Mutational analysis of a nanobody designed against an Enterocloster HPr domain-containing protein

The target was an HPr domain-containing protein from Enterocloster, represented by the sequence: MIKSAFSASDNQTLYRNQMKLLIQTGCKYSCRVTVDLAGRRFNAKSMMHIGDIKAGDRFELLFDGEDEIRALEEYSRVLETD

The starting nanobody had the sequence: ELQLVESGGGLVQAGGSLTVSCAASGDTLSDYDLGWSRQAPGKERELVAEILIDGSTDYADTVKGRFTISRDNAKNTLYLQMNSLKPEDTAMYYCAAAGLDSDNTYIKHWGQGTQVTVSG

All structures and binding effects described here were predicted by computation, and none was measured.

The first trial introduced Y106N into CDR3, where binder Tyr106 hydrogen-bonded to the backbone of target Met47 and Met48 and lay against Ile50 and Gly51. The predicted verdict was a loss, and the starting design remained the reference, the best design so far. The variant could not be placed reliably on the target, suggesting that the small asparagine could not stand in for the aromatic ring.

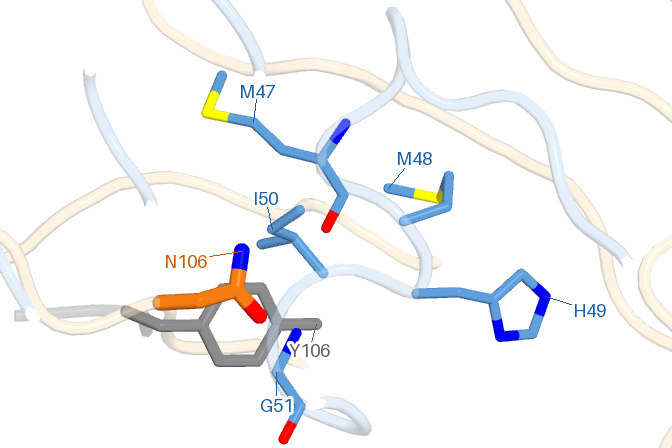
Y106N laid onto the earlier design's pose, with the old side chain in gray, the new one in orange and target Met47 to Gly51 in blue. Dashes in these pictures mark polar contacts in a single prediction; some don't hold up in repeat predictions, and the text doesn't count them.

The second trial combined L34Y+A97S, in CDR1 and CDR3 respectively, where both original residues only grazed target Met48. No appreciable effect on affinity was expected, and neither mutation was kept. The new side chains were equally marginal to the interface, which probably explained the tolerance.

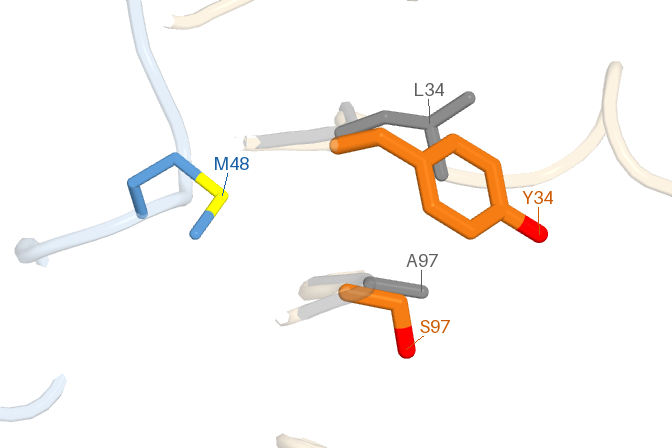
L34Y+A97S with target Met48.

In the third trial, L34I+L100F changed the same peripheral Leu34 together with CDR3 Leu100, which rested against target Lys20. The variant was predicted to be a better binder and became the reference. Phe100 reached target Met19, Ile23 and Met47 as well as Lys20, whereas Ile34 stayed peripheral. Binder Tyr106 and Lys108 gained packing against target Met47 and Met48 respectively, and binder Asn104 lost contact with target Arg16. The larger ring plausibly filled a hydrophobic patch, although the two mutations were not separated.

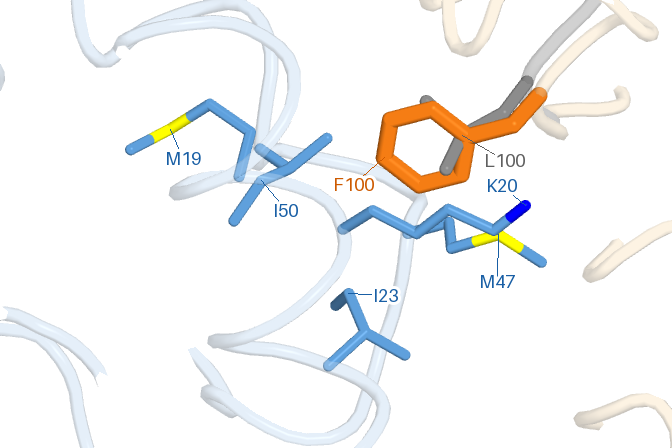
L100F with target Met19, Lys20, Ile23, Met47 and Ile50.

The fourth trial made A96F+K108Q in CDR3. Ala96 scarcely reached target Met48, while Lys108 lay against it and hydrogen-bonded to its backbone. Following these mutations, the target was predicted to be bound less well than by the reference. Gln108 kept only the hydrogen bond. Binder Phe96 and Trp110 now met Met48, but binder Leu47, Glu50 and Ala98 no longer did. The rearranged surroundings may have suited this methionine less well, with either mutation potentially responsible.

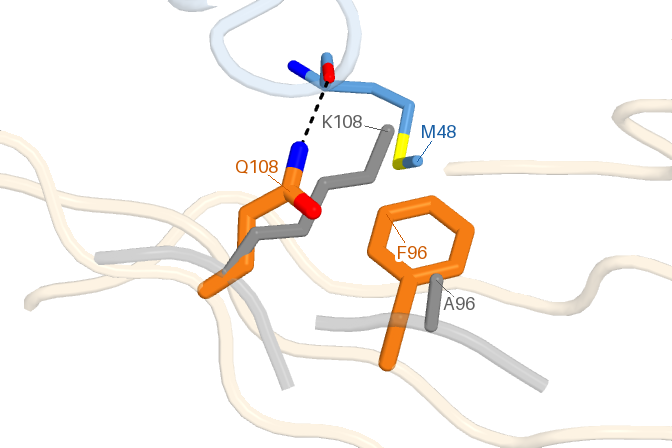
A96F+K108Q with target Met48.

The fifth trial, Y106W, replaced the tyrosine that bonded to the backbone of target Met47 and Met48 and covered Met47, Ile50 and Gly51. With this mutation, binding was expected to be far better, and it was carried forward. Trp106 retained the hydrogen bond to Met47 and the packing on Ile50 and Gly51, while binder Phe100 gained contact with Ile50. Since the bond to Met48 was lost, the benefit probably came from shape. Glycine leaves the backbone exposed to a flat ring, consistent with the predicted order of tryptophan, tyrosine and then asparagine.

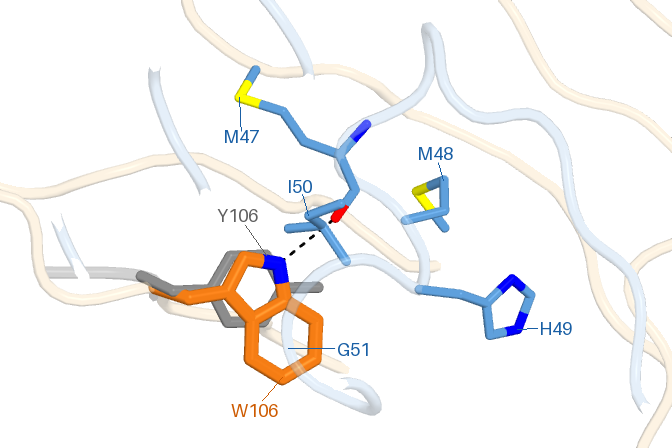
Y106W with target Met47, Met48, His49, Ile50 and Gly51.

The sixth trial introduced F100E+N104D. Phe100 sat among target Met19, Lys20, Ile23, Met47 and Ile50, and Asn104 both touched and hydrogen-bonded to Lys20. The computed verdict was a large loss, and the reference stood. No dependable bound arrangement emerged. Although acidic residues might seem to complement Lys20, placing a carboxylate in a largely hydrophobic patch probably cost more than any attraction returned. The contribution of N104D was unresolved.

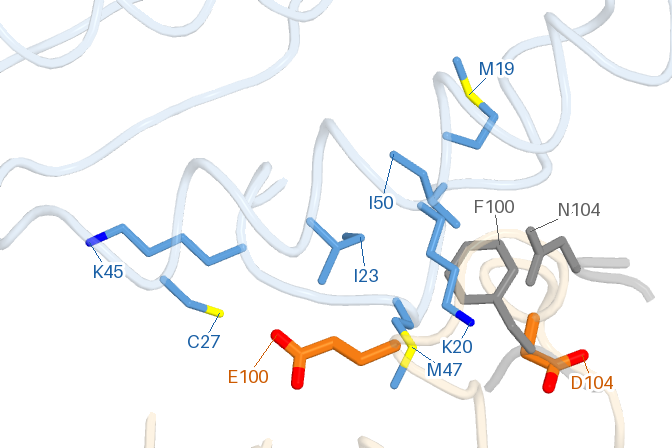
F100E+N104D laid onto the earlier design's pose, with target residues including Met19, Lys20, Ile23, Met47 and Ile50.

In the seventh trial, G99A+T105N altered CDR3 residues that only brushed target Met47 and Arg16 respectively. The predicted effect on affinity was beneficial, and both mutations entered the reference. Ala99 and Asn105 made similarly faint contacts, so the interface did not explain the gain. Alanine may have restrained the loop more than glycine, but neither mutation was tested alone.

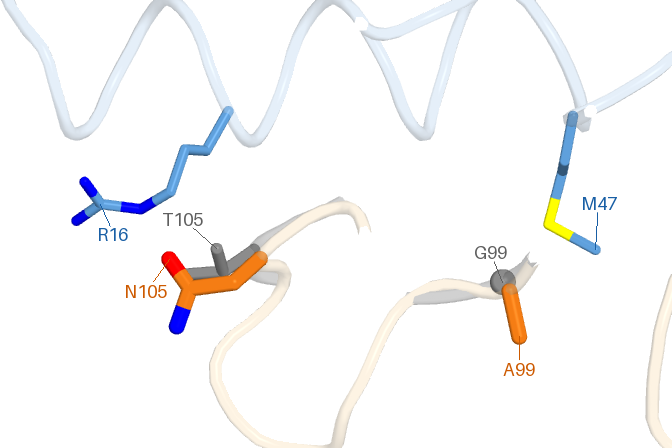
G99A+T105N with target Arg16 and Met47.

The eighth trial, F100M+N105D, replaced the ring in the target's hydrophobic patch and the asparagine near target Arg16. The variant was modelled as a much poorer binder and was discarded. Asp105 formed a salt bridge with Arg16, but Met100 touched only target Lys20. Binder Trp106 gained contact with target Met19 while losing its bond to Met47 and a contact with His49, and binder Glu50 lost its packing on target Met48. The salt bridge apparently could not compensate for the vacated patch.

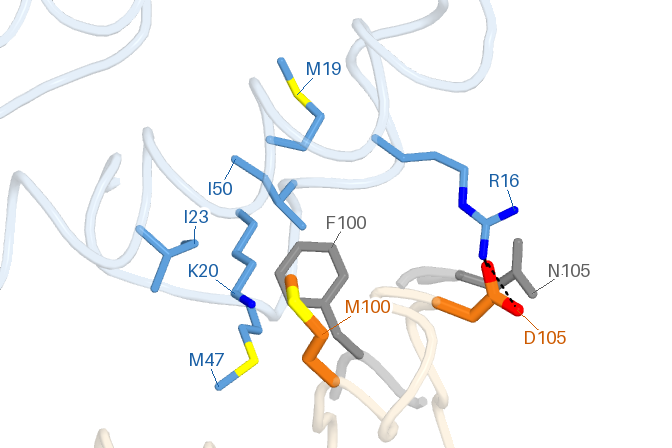
F100M+N105D with target Arg16, Met19, Lys20, Ile23, Met47 and Ile50.

The ninth trial made L29I at a CDR1 position with no persistent target contact. Following this mutation, the target was predicted to be bound about as well as by the reference, which was retained. Ile29 also stayed off the target, although binder Ile53 gained contact with target Met47. A conservative exchange outside the interface presumably mattered little.

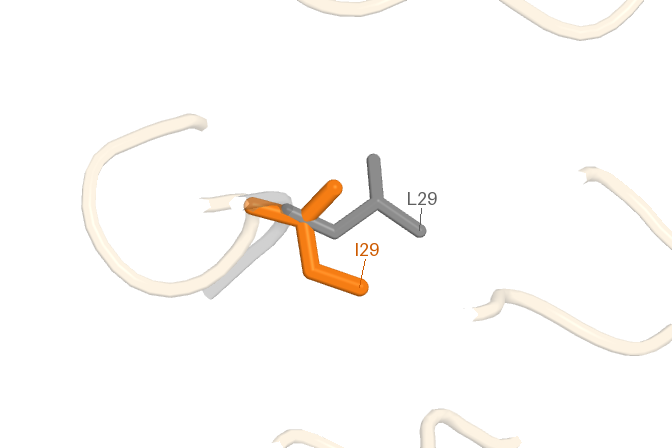
L29I, with no target residue close enough to be drawn.

The tenth trial combined D58T+A98F. Asp58 in CDR2 lay at the fringe of target Asn43, while Ala98 in CDR3 fitted against target Met47 and Met48. With these mutations, binding was expected to be far poorer, and they were not kept. The variant had no reliable placement on the target. A phenyl ring may have been too bulky where a methyl group already met both methionines, though D58T could also have contributed.

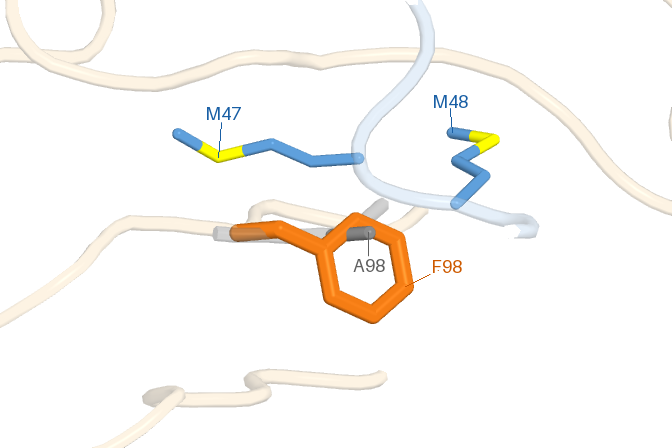
A98F with target Met47 and Met48.

The eleventh trial, N105L, changed the binder asparagine that lightly touched target Arg16. The predicted verdict was a large loss, leaving the reference unchanged. Leu105 was just as peripheral, but contacts shifted elsewhere. Binder Asp33 and Glu50 lost their packing on target Met48, the hydrogen bond to target Asn43 passed from Glu50 to binder Asp58, and binder Ile53 and Ala96 met target Met47 and Met48 respectively. Position 105 may therefore have acted indirectly, through the conformation of the loop.

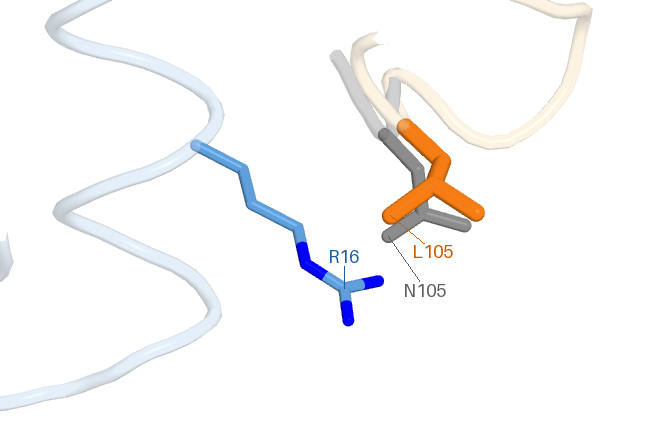
N105L with target Arg16.

The twelfth trial introduced D103R at another CDR3 position that scarcely reached target Arg16. Little effect on affinity was expected, and the mutation was not adopted. Arg103 remained at the margin, where solvent probably screened the reversed charge.

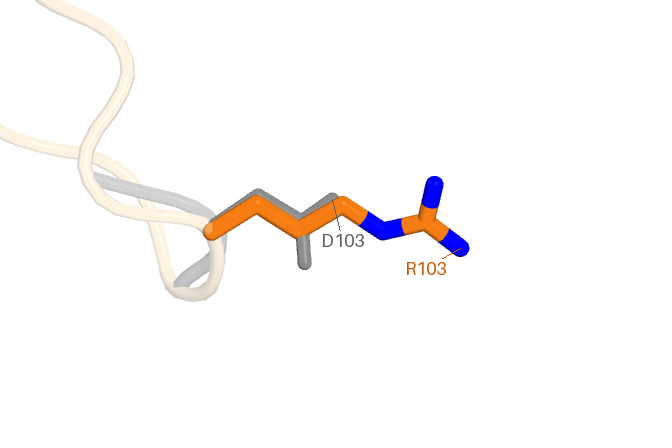
D103R, with no target residue near enough to be shown.

In the thirteenth trial, K108Y replaced the lysine that lay along target Met48 and bonded to its backbone. The variant was predicted to be a far worse binder and was set aside. Tyr108 still touched Met48 but bonded to the backbone of Met47 instead. Binder Asp33 lost contact with Met48 and binder Trp106 with target His49, while Asp58 again took over the bond from Glu50 to target Asn43. New packing of binder Glu50 on target Ser46 and binder Ala96 on Met48 apparently did not compensate. The rigid ring may have disturbed a fit that the flexible lysine allowed.

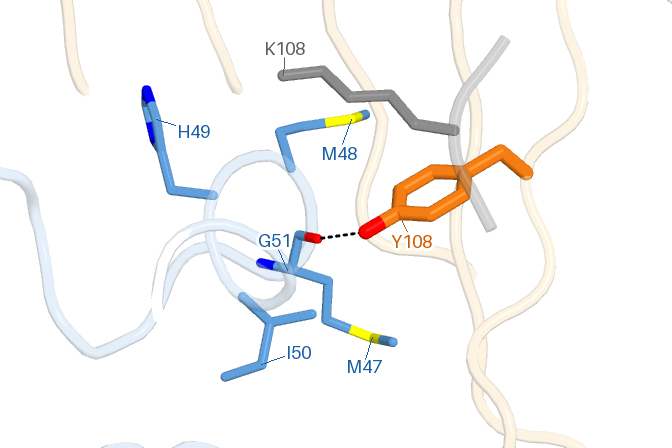
K108Y with target Met47, Met48, His49, Ile50 and Gly51.

The fourth pairing of a mutation with one at position 104 or 105 came in the fourteenth trial, D58R+N105D, whose original residues grazed target Asn43 and Arg16 respectively. Following these mutations, the target was predicted to be bound far less well, and the reference stood. Arg58 touched and hydrogen-bonded to Asn43 but also pressed against the positively charged target Arg32, making repulsion a plausible cause. Asp105 again formed a salt bridge with Arg16 without rescuing the variant.

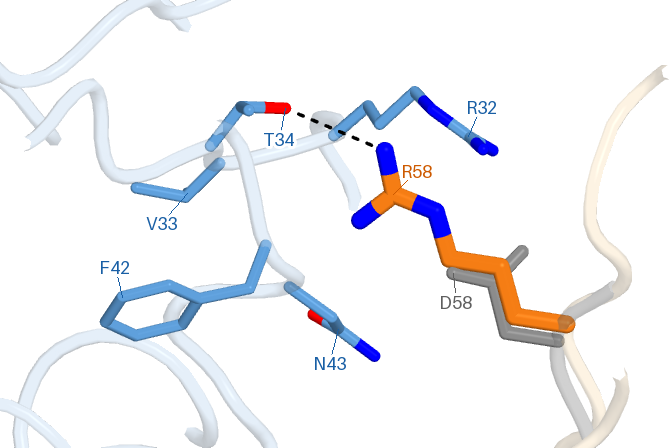
D58R with target Arg32, Val33, Thr34, Phe42 and Asn43.

The fifteenth trial, A99G+W106Y, restored two starting residues. Ala99 only brushed target Met47, whereas Trp106 bonded to its backbone and covered His49, Ile50 and Gly51. With this reversion, binding was expected to be far poorer, and it was rejected. Tyr106 regained the bond to Met48 and packing on Met47 but did not cover His49, and binder Glu50 lost its bond to target Asn43. This agreed with ring shape mattering more than the additional hydrogen bond, although Gly99 may have shared responsibility.

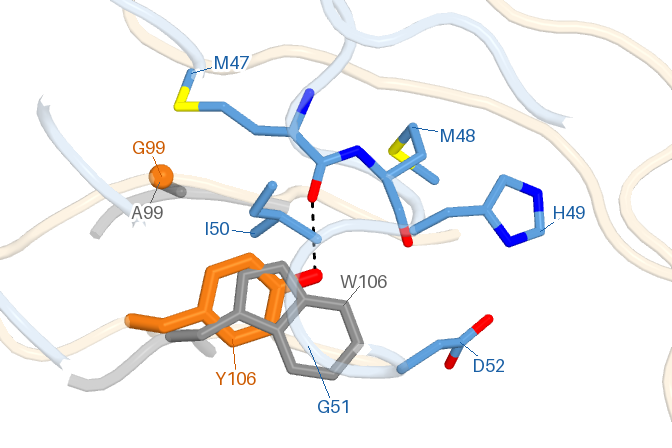
A99G+W106Y with target Met47 to Asp52.

The sixteenth trial made D58R alone, replacing the aspartate at the edge of target Asn43. The predicted effect on affinity was strongly detrimental, and the reference was kept. Arg58 lay against Asn43 and close to target Lys45. Binder Glu50 lost its bond to Asn43 and, like Asp33, its packing on target Met48, while binder Ile53 and Ala96 gained contact with Met47 and Met48 respectively. In both trials containing it, Arg58 thus approached a positive target residue, supporting repulsion as the explanation.

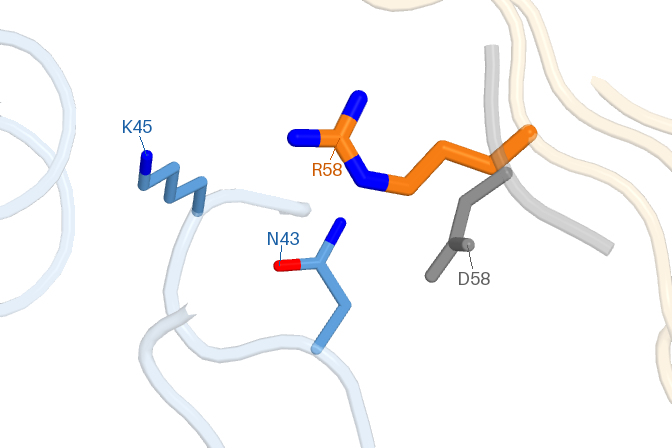
D58R with target Asn43 and Lys45.

The best design was that of the seventh trial, carrying L34I+G99A+L100F+T105N+Y106W. It was predicted to bind far better than the starting nanobody, and its interface was modelled with confidence. Its sequence was: ELQLVESGGGLVQAGGSLTVSCAASGDTLSDYDIGWSRQAPGKERELVAEILIDGSTDYADTVKGRFTISRDNAKNTLYLQMNSLKPEDTAMYYCAAAAFDSDNNWIKHWGQGTQVTVSG

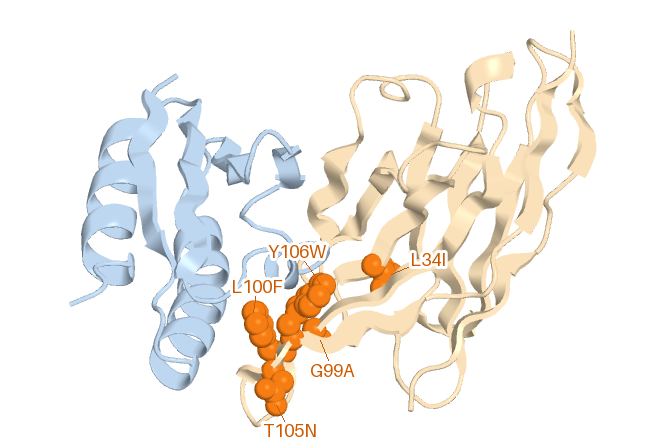
The final complex, with the target in pale blue, the binder in pale orange and side chains that differ from the start as orange spheres.

Overall, the predictions favored a binder that surrounded target Met47 and Met48 and covered the neighboring surface with two aromatic residues from CDR3. Phenylalanine at binder position 100 spanned target Met19, Lys20, Ile23, Met47 and Ile50. Tryptophan at 106, the only gain traced to a single mutation, lay over target His49, Ile50 and Gly51 while bonding to the backbone of Met47. Around the methionines, the favored binder kept a small Ala98 and a flexible Lys108. Its Asn104 bonded to target Lys20, and Ala99 and Asn105 were favored as a pair despite little direct contact. The remaining interface residues were never varied: binder Asp33 bonded to the backbone of target Met47, Glu50 bonded to target Asn43 and Ser46, framework Leu47 lay against target Met48 and His49, and Leu52 against target Lys45 and Ser46.

The predictions disfavored asparagine at binder position 106, tyrosine at 108, leucine at 105 and arginine at 58. On the weaker evidence of paired mutations, they also disfavored losing the ring at 100 and adding bulk at 96 or 98. A new salt bridge or hydrogen bond did not ensure better predicted binding, which more consistently accompanied close aromatic packing and an undisturbed fit around the two methionines.